# Side-chain replacements in a minibinder against FliT

The target is the flagellar protein FliT of *Symbiobacterium thermophilum*.

Target sequence: MSSGRAAMVESAGLQRAYREALALGEELLRVLQQPPTEEGLARVEQLVEARGRAMQEAQSLLAQGAERQFREDLEALLRQQQALEGQMRRWMDALRTALGEAGAARASAAGARRMMGTRPAARWLDERR

Starting binder: MTREELEALLELLREQLRVAQAILEVLEIRADGGPAEDYRRAARRAERARRRYERARRRARRA

Predicted structure:
Amino acid sequence: MSSGRAAMVESAGLQRAYREALALGEELLRVLQQPPTEEGLARVEQLVEARGRAMQEAQSLLAQGAERQFREDLEALLRQQQALEGQMRRWMDALRTALGEAGAARASAAGARRMMGTRPAARWLDERR
Amino acid sequence: MTREELEALLELLREQLRVAQAILEVLEIRADGGPAEDYRRAARRAERARRRYERARRRARRA
Repeated sequence: MSSGRAAMVESAGLQRAYREALALGEELLRVLQQPPTEEGLARVEQLVEARGRAMQEAQSLLAQGAERQFREDLEALLRQQQALEGQMRRWMDALRTALGEAGAARASAAGARRMMGTRPAARWLDERR
Repeated sequence: MTREELEALLELLREQLRVAQAILEVLEIRADGGPAEDYRRAARRAERARRRYERARRRARRA
């Protein structure tokens, strides 16, 4: 049986999975550096899911006995994960703050806010300070 | 986008980041040659995180 060839194929697949996850994470970081938008949210959702699938593939290949010689890629993923968690938390906090402000404004001016286009010139985006 | 849809999406994103973190723990233990028991515990945590993520995903599609 050609177990050596199978191990080589699994190793190539593992490195590809690591590198795909890294590339998706870098794109995700670029999106997260911009203010949140509806388009950005859709893009973030797609990237987070795709990155997750690449990481699940890596886990599966390791469970099948793939080589562990790609330590540098794993270290890069660990660093990237920390950066992503920080940026994602900041982004989600901004969205929740905007949600809370919109909800409070809607409760105070329920009829006016129902149309969305009559939103007061509120501090919705200025709440940072 | 509605408030409920946004909240469901944010929860989904948080859960997916937790899945990624749990998988990285599994990968790291495997790469370091850690005890088989530690590997199995980490794998179970990753599977629980994945199942939690899948439930959140189904909720988000219904919202």

All structures and effects on binding described here are predicted by computation rather than measured.

## 1. Binder positions 31 and 39

The first round changes alanine 31 to tryptophan and tyrosine 39 to isoleucine. Ala31 grazes target Arg68, Arg71 and Leu74, and Tyr39 grazes target Ala63. Carrying both replacements, the binder is predicted to be far weaker than the starting design, which remains the current lead. The variant cannot be placed reliably on the target, so neither contacts nor individual blame can be assigned.

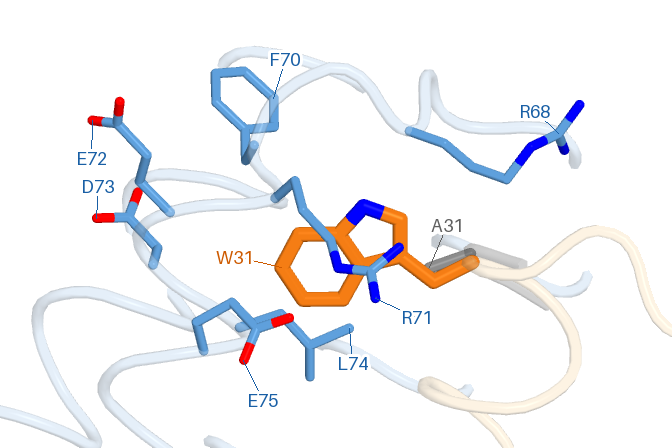
Alanine 31 to tryptophan, overlaid on the earlier pose near target Arg68, Arg71 and Leu74, with the old side chain gray, the new one orange and target residues blue. Each close-up shows one of several predicted models, with close polar atoms joined by dashes; the text goes by what most predictions agree on, which may be fewer bonds.

## 2. Binder position 9

Leu9 rests against target Leu41 and Glu45. As a variant of the current lead, leucine 9 to phenylalanine is an equally effective binder in the prediction and is set aside. The ring meets the same two residues, suggesting that extra hydrophobic bulk adds little here.

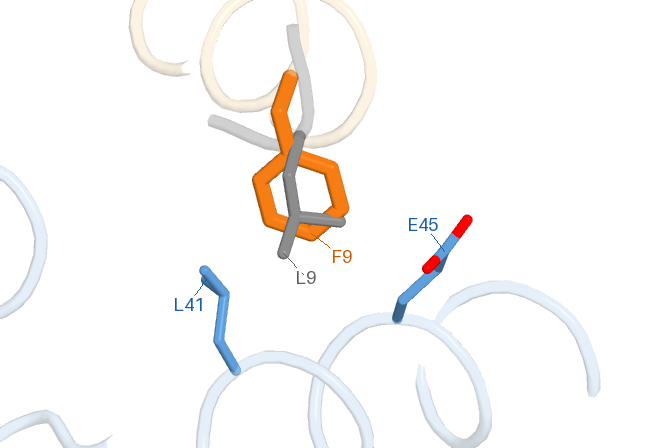
Leucine 9 to phenylalanine, with target Leu41 and Glu45.

## 3. Binder position 28

This round changes glutamate 28, which lies against target Leu78, to leucine. Tighter binding is computed, and the variant becomes the current lead. Leu28 only brushes target Arg71, Leu74 and Leu78, while binder Leu6 and Leu10 gain contact with target Arg96, and binder Leu27 with target Tyr18. Removing a negative charge from beside the target's leucines may matter more than new packing.

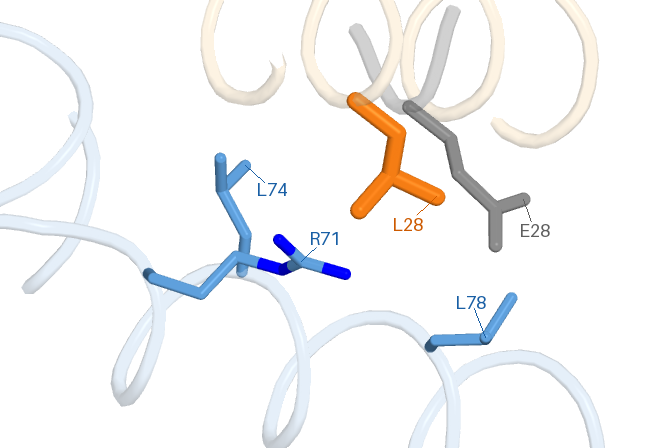
Glutamate 28 to leucine, with target Arg71, Leu74 and Leu78.

## 4. Binder positions 10 and 31

Leucine 10 to tyrosine is paired with alanine 31 to arginine. Leu10 contacts target Met92 and Arg96, and Ala31 now contacts target Glu67. On this prediction, the pair would weaken binding, and it is dropped. Tyr10 keeps the same partners. Arg31 meets target Leu74 and forms a salt bridge with Glu75, but approaches the like-charged Arg71, which loses its bridge to binder Asp32. Either replacement could be responsible.

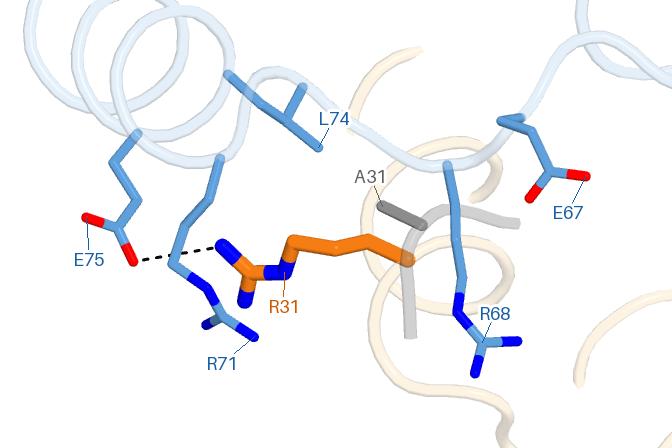
Alanine 31 to arginine, with target Arg71, Leu74 and Glu75.

## 5. Binder positions 24 and 27

The replacements are leucine 24 to histidine and leucine 27 to glutamate. Leu24 sits against target Met55, Leu77 and Gln81, and Leu27 against target Tyr18, Ala58, Gln59 and Leu74. Carrying both, the binder is expected to be much weaker, and the current lead stands. The pose shifts, His24 only skims target Leu74, and Glu27 has no lasting partner. This largely nonpolar surface probably cannot repay the cost of stripping water from polar groups.

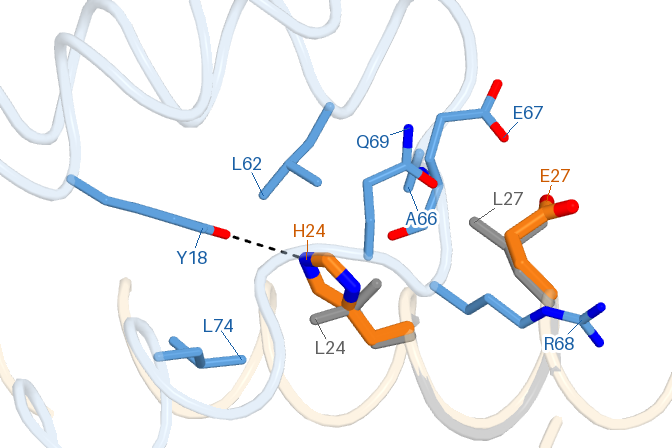
Leucine 24 to histidine and leucine 27 to glutamate, with the old binder overlaid on the new pose near target Tyr18, Leu62 and Leu74.

## 6. Binder position 27

Leucine 27 to phenylalanine alters the residue touching target Tyr18, Ala58, Gln59 and Leu74. This variant is modelled as binding about as well as the current lead and is not adopted. Phe27 retains those partners and adds target Met55 and Leu62. The site appears to accept a larger hydrophobe without rewarding it.

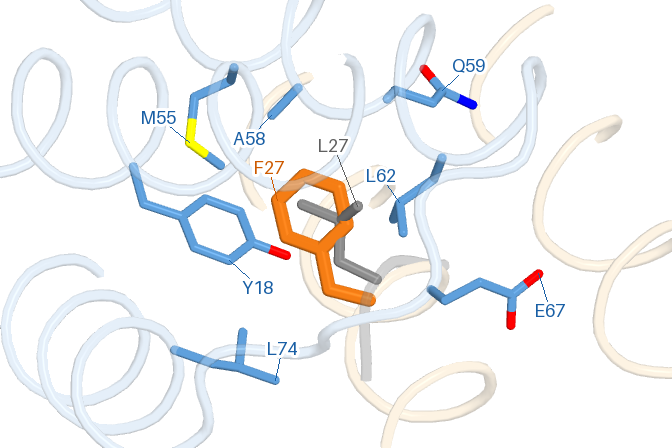
Leucine 27 to phenylalanine, with target Tyr18, Met55, Leu62 and Leu74.

## 7. Binder positions 6 and 10

Leucine 6 to lysine accompanies leucine 10 to tyrosine. Leu6 contacts target Leu95, Arg96 and Leu99, and Leu10 target Met92 and Arg96. Weaker binding is computed, so neither is kept. Lys6 holds only Leu99, whereas Tyr10 keeps both partners. A positive charge may suit this nonpolar patch beside Arg96 poorly. However, Tyr10 also occurs in the weakened variant of round 4 and could contribute to both losses.

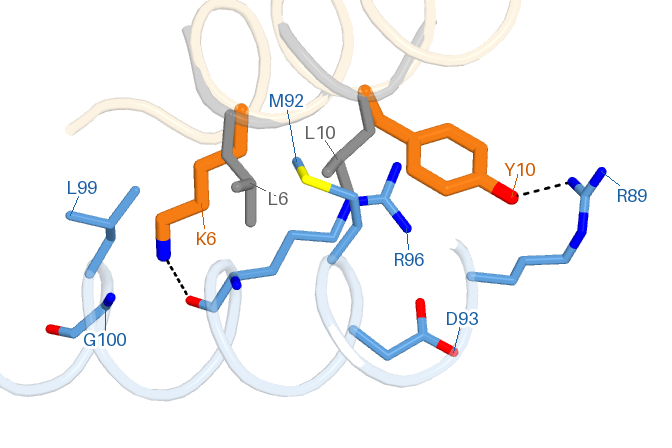
Leucine 6 to lysine and leucine 10 to tyrosine, with the old binder overlaid on the new pose near target Met92, Arg96 and Leu99.

## 8. Binder positions 9 and 30

This round combines leucine 9 to arginine with arginine 30 to lysine. Leu9 touches target Leu41 and Glu45. Arg30 hydrogen-bonds to the backbone of target Ala58, Gln59 and Leu61 and forms a salt bridge with Glu67. On this prediction, the pair would strengthen binding, and both enter the current lead.

Arg9 keeps Leu41 and bridges to Glu45, while Lys30 gives up the polar contacts and rests on target Leu62. Binder Gln16 also gains a hydrogen bond to target Glu49. Arginine's nonpolar stem and charged tip plausibly match the mixed surface at position 9, although its contribution is not isolated.

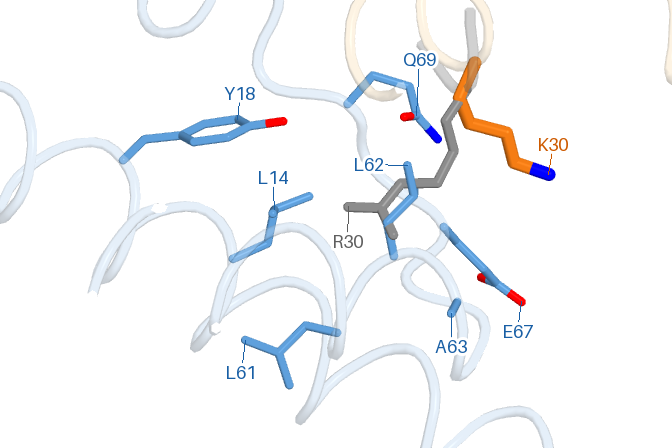
Arginine 30 to lysine, with target Leu61, Leu62 and Glu67.

## 9. Binder position 14

Arg14 leans on target Met92, close to the like-charged target Arg96. Carrying arginine 14 to methionine, the binder is predicted to be weaker, and the arginine stays. Met14 preserves the Met92 contact, but binder Gln16 loses its bond to target Glu49, and binder Arg18 nears target Arg89. The local contacts do not explain the loss.

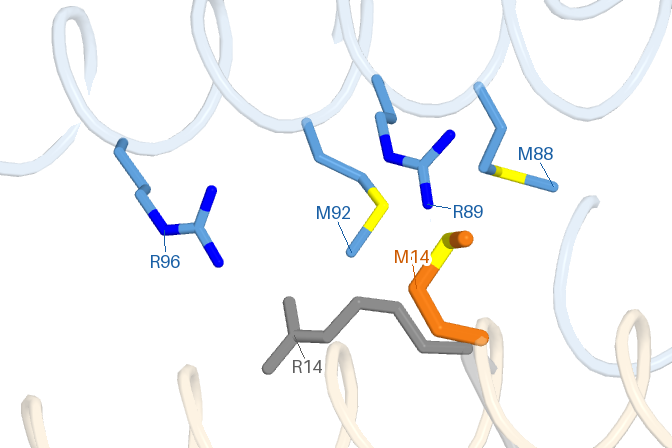
Arginine 14 to methionine, with target Met92 and Arg96.

## 10. Binder position 27

Leucine 27 to phenylalanine is tried in the present background, where Leu27 touches target Tyr18, Ala58, Gln59, Leu62 and Leu74. The variant is an equally effective binder by prediction, and leucine is retained. Phe27 has the same partners, while binder Leu28 loses target Leu74. Leucine seems to fill the site adequately.

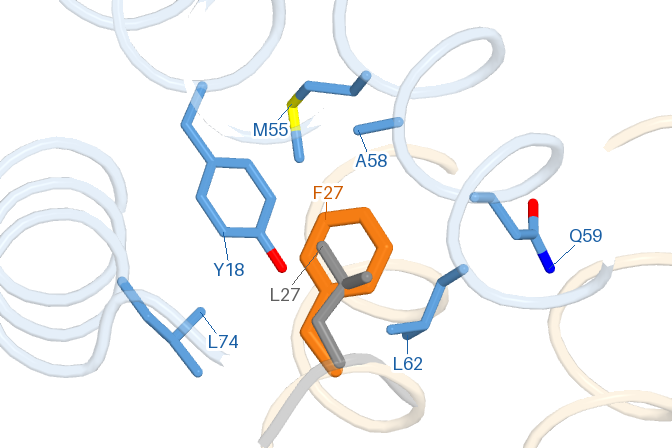
Leucine 27 to phenylalanine, with target Tyr18, Ala58, Leu62 and Leu74.

## 11. Binder positions 21 and 28

Glutamine 21 to glutamate is paired with leucine 28 to arginine. Gln21 lightly touches target Gln81 and Glu85, and Leu28 now lies against target Leu74 and Leu78. Essentially unaltered binding is computed, and the pair is set aside. Glu21 sits near the like-charged Glu85, and Arg28 keeps only Leu78. Unless the effects cancel, position 28 may need simply a nonpolar stem without negative charge.

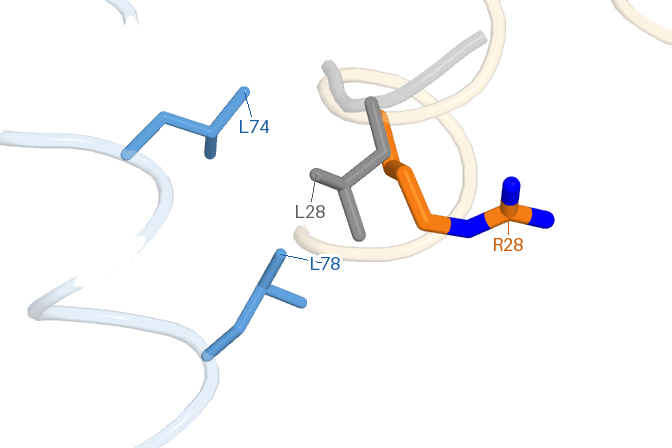
Leucine 28 to arginine, with target Leu74 and Leu78.

## 12. Binder positions 9 and 50

The replacements are arginine 9 to lysine and arginine 50 to lysine. Arg9 engages target Leu41 and Glu45, while Arg50, on the binder's second helix, skims target Gln56 and Gln59. On this prediction, binding would be no different, so both arginines stay. Lys9 loses Leu41 but keeps the Glu45 salt bridge. Lys50 contacts Gln56 and hydrogen-bonds to Gln59. Either long, positive side chain apparently serves.

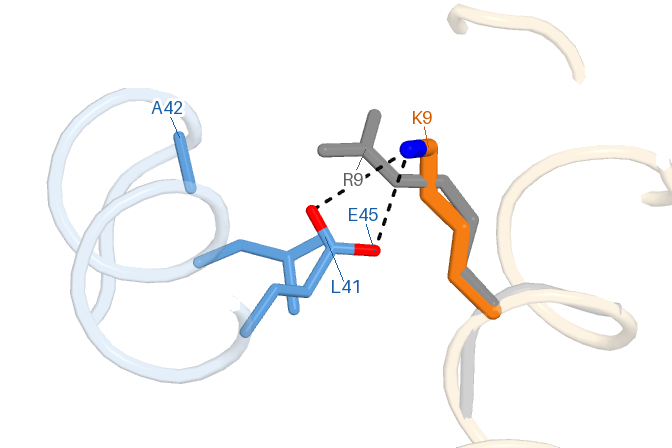
Arginine 9 to lysine, with target Leu41 and Glu45.

## 13. Binder position 17

Leu17 contacts target Met88, and its backbone hydrogen-bonds to target Gln81. Carrying leucine 17 to tyrosine, the binder is predicted to match the current lead, which is kept. Tyr17 adds a bond to the Gln81 backbone and trades Met88 for packing against target Gln81 and Glu85, perhaps an even exchange.

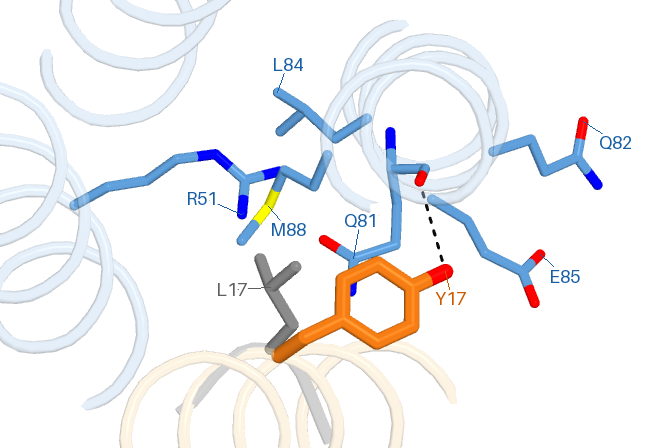
Leucine 17 to tyrosine, with target Gln81, Glu85 and Met88.

## 14. Binder position 30

Lys30 rests on target Leu62. As a variant of the current lead, lysine 30 to valine is computed to bind equally well and is not taken forward. Val30 makes the same contact, implying that the positive charge is dispensable.

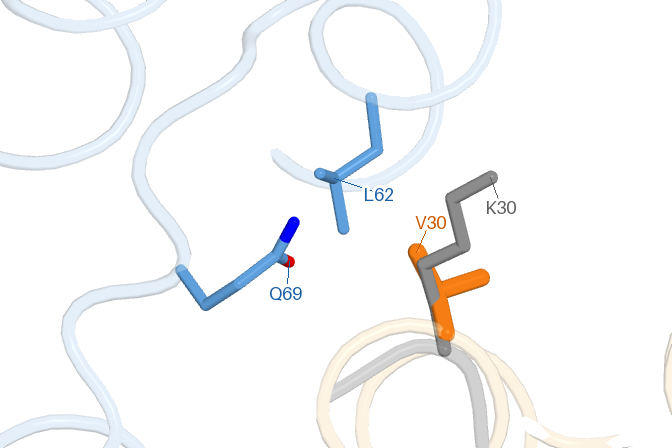
Lysine 30 to valine, with target Leu62 and Gln69.

## 15. Binder position 20

This round changes alanine 20, in slight contact with target Arg51, Met55 and Gln81, to tryptophan. Computed binding is about the same, and alanine remains. Trp20 covers target Gly52, Met55 and Gln56, but binder Ile23 loses the latter two. The ring probably takes over much of its neighbour's packing.

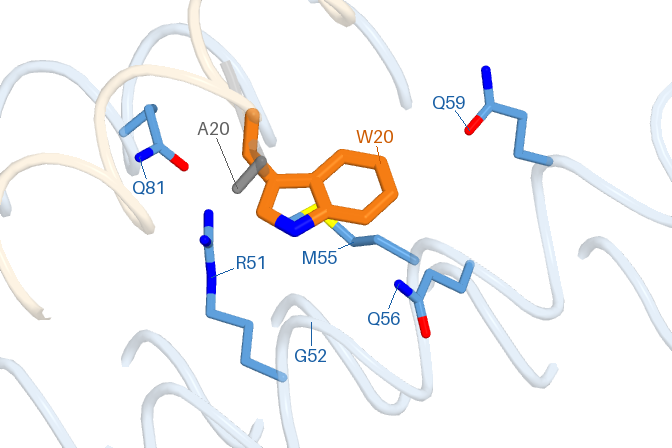
Alanine 20 to tryptophan, with target Gly52, Met55 and Gln56.

## 16. Binder position 32

Asp32 forms a salt bridge with target Arg71. On this prediction, aspartate 32 to tyrosine would leave binding unchanged, and it is not adopted. Tyr32 lies against target Arg71 and Glu75 and hydrogen-bonds to the latter. Either these contacts compensate or the bridge contributes little.

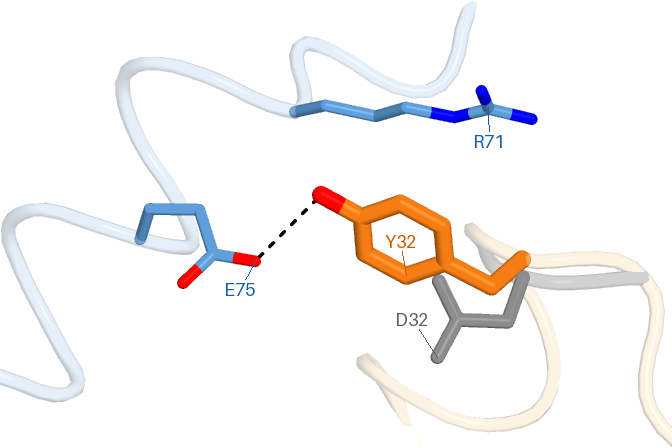
Aspartate 32 to tyrosine, with target Arg71 and Glu75.

## 17. Binder position 50

Arg50 makes only glancing contact with target Gln56 and Gln59. Carrying arginine 50 to threonine, the binder is expected to be weaker, so the current lead stands. Thr50 has no consistent partner, and the contacts of binder Gln16 with target Glu49 and binder Leu27 with target Tyr18 disappear. Since lysine is tolerated in round 12, reach or positive charge may matter.

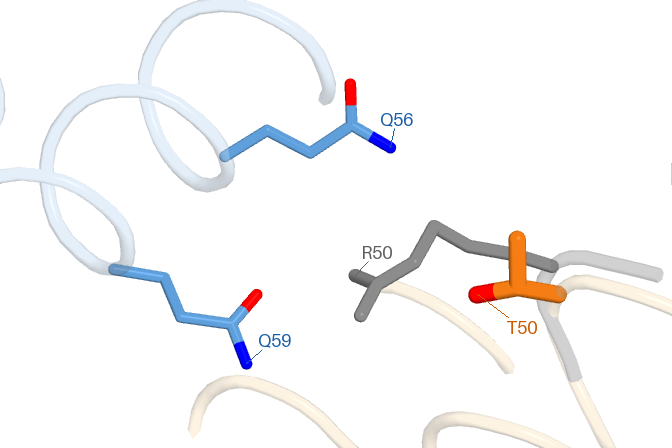
Arginine 50 to threonine, with target Gln56 and Gln59.

## 18. Binder position 32

Aspartate 32 to alanine alters the residue that bridges to target Arg71. The variant is predicted to be as effective a binder as the current lead, and aspartate is retained. Ala32 makes no persistent contact, so the salt bridge probably adds little.

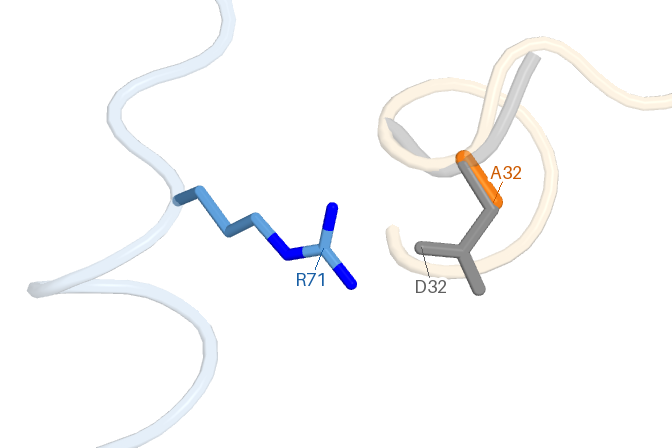
Aspartate 32 to alanine, with target Arg71.

## What the predictions favor

The best design is the lead from round 8, carrying Arg9, Leu28 and Lys30. It is predicted to bind more strongly than the starting design, with a confidently modelled interface.

Final binder: MTREELEARLELLREQLRVAQAILEVLLIKADGGPAEDYRRAARRAERARRRYERARRRARRA

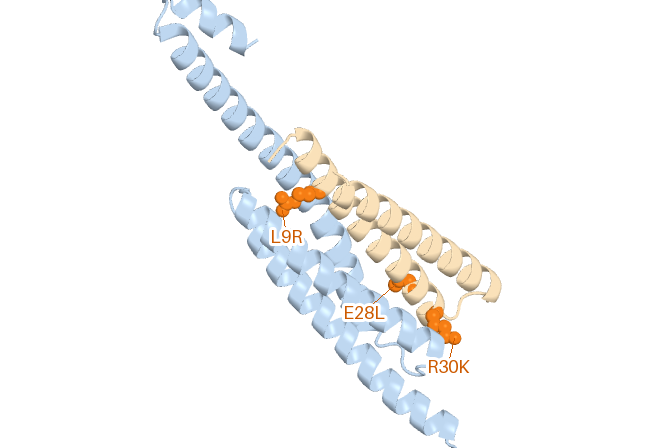
The final complex, with the target pale blue, the binder pale orange and side chains that differ from the start as orange spheres.

The predictions favor a hydrophobic stripe along the binder's first helix. Binder Leu6, Leu10, Leu13 and Leu17 cover target Val44, Val48, Met88, Met92, Leu95 and Leu99. Binder Ile23, Leu24, Leu27 and Leu28 cover target Tyr18, Met55, Leu62, Leu74, Leu77 and Leu78. Larger rings at binder positions 17, 20 and 27 bring no predicted gain.

Around this stripe, they favor a long, positive residue at binder position 9, facing target Glu45, and another at position 50, along with the original Arg14. Leucine is preferred to glutamate at 28, lysine or valine serves at 30, and position 32 is permissive.

The replacements to avoid are methionine at 14, threonine at 50 and, judging from paired changes only, polar residues at 24 and 27, Tyr10 with Lys6 or Arg31, and Trp31 with Ile39.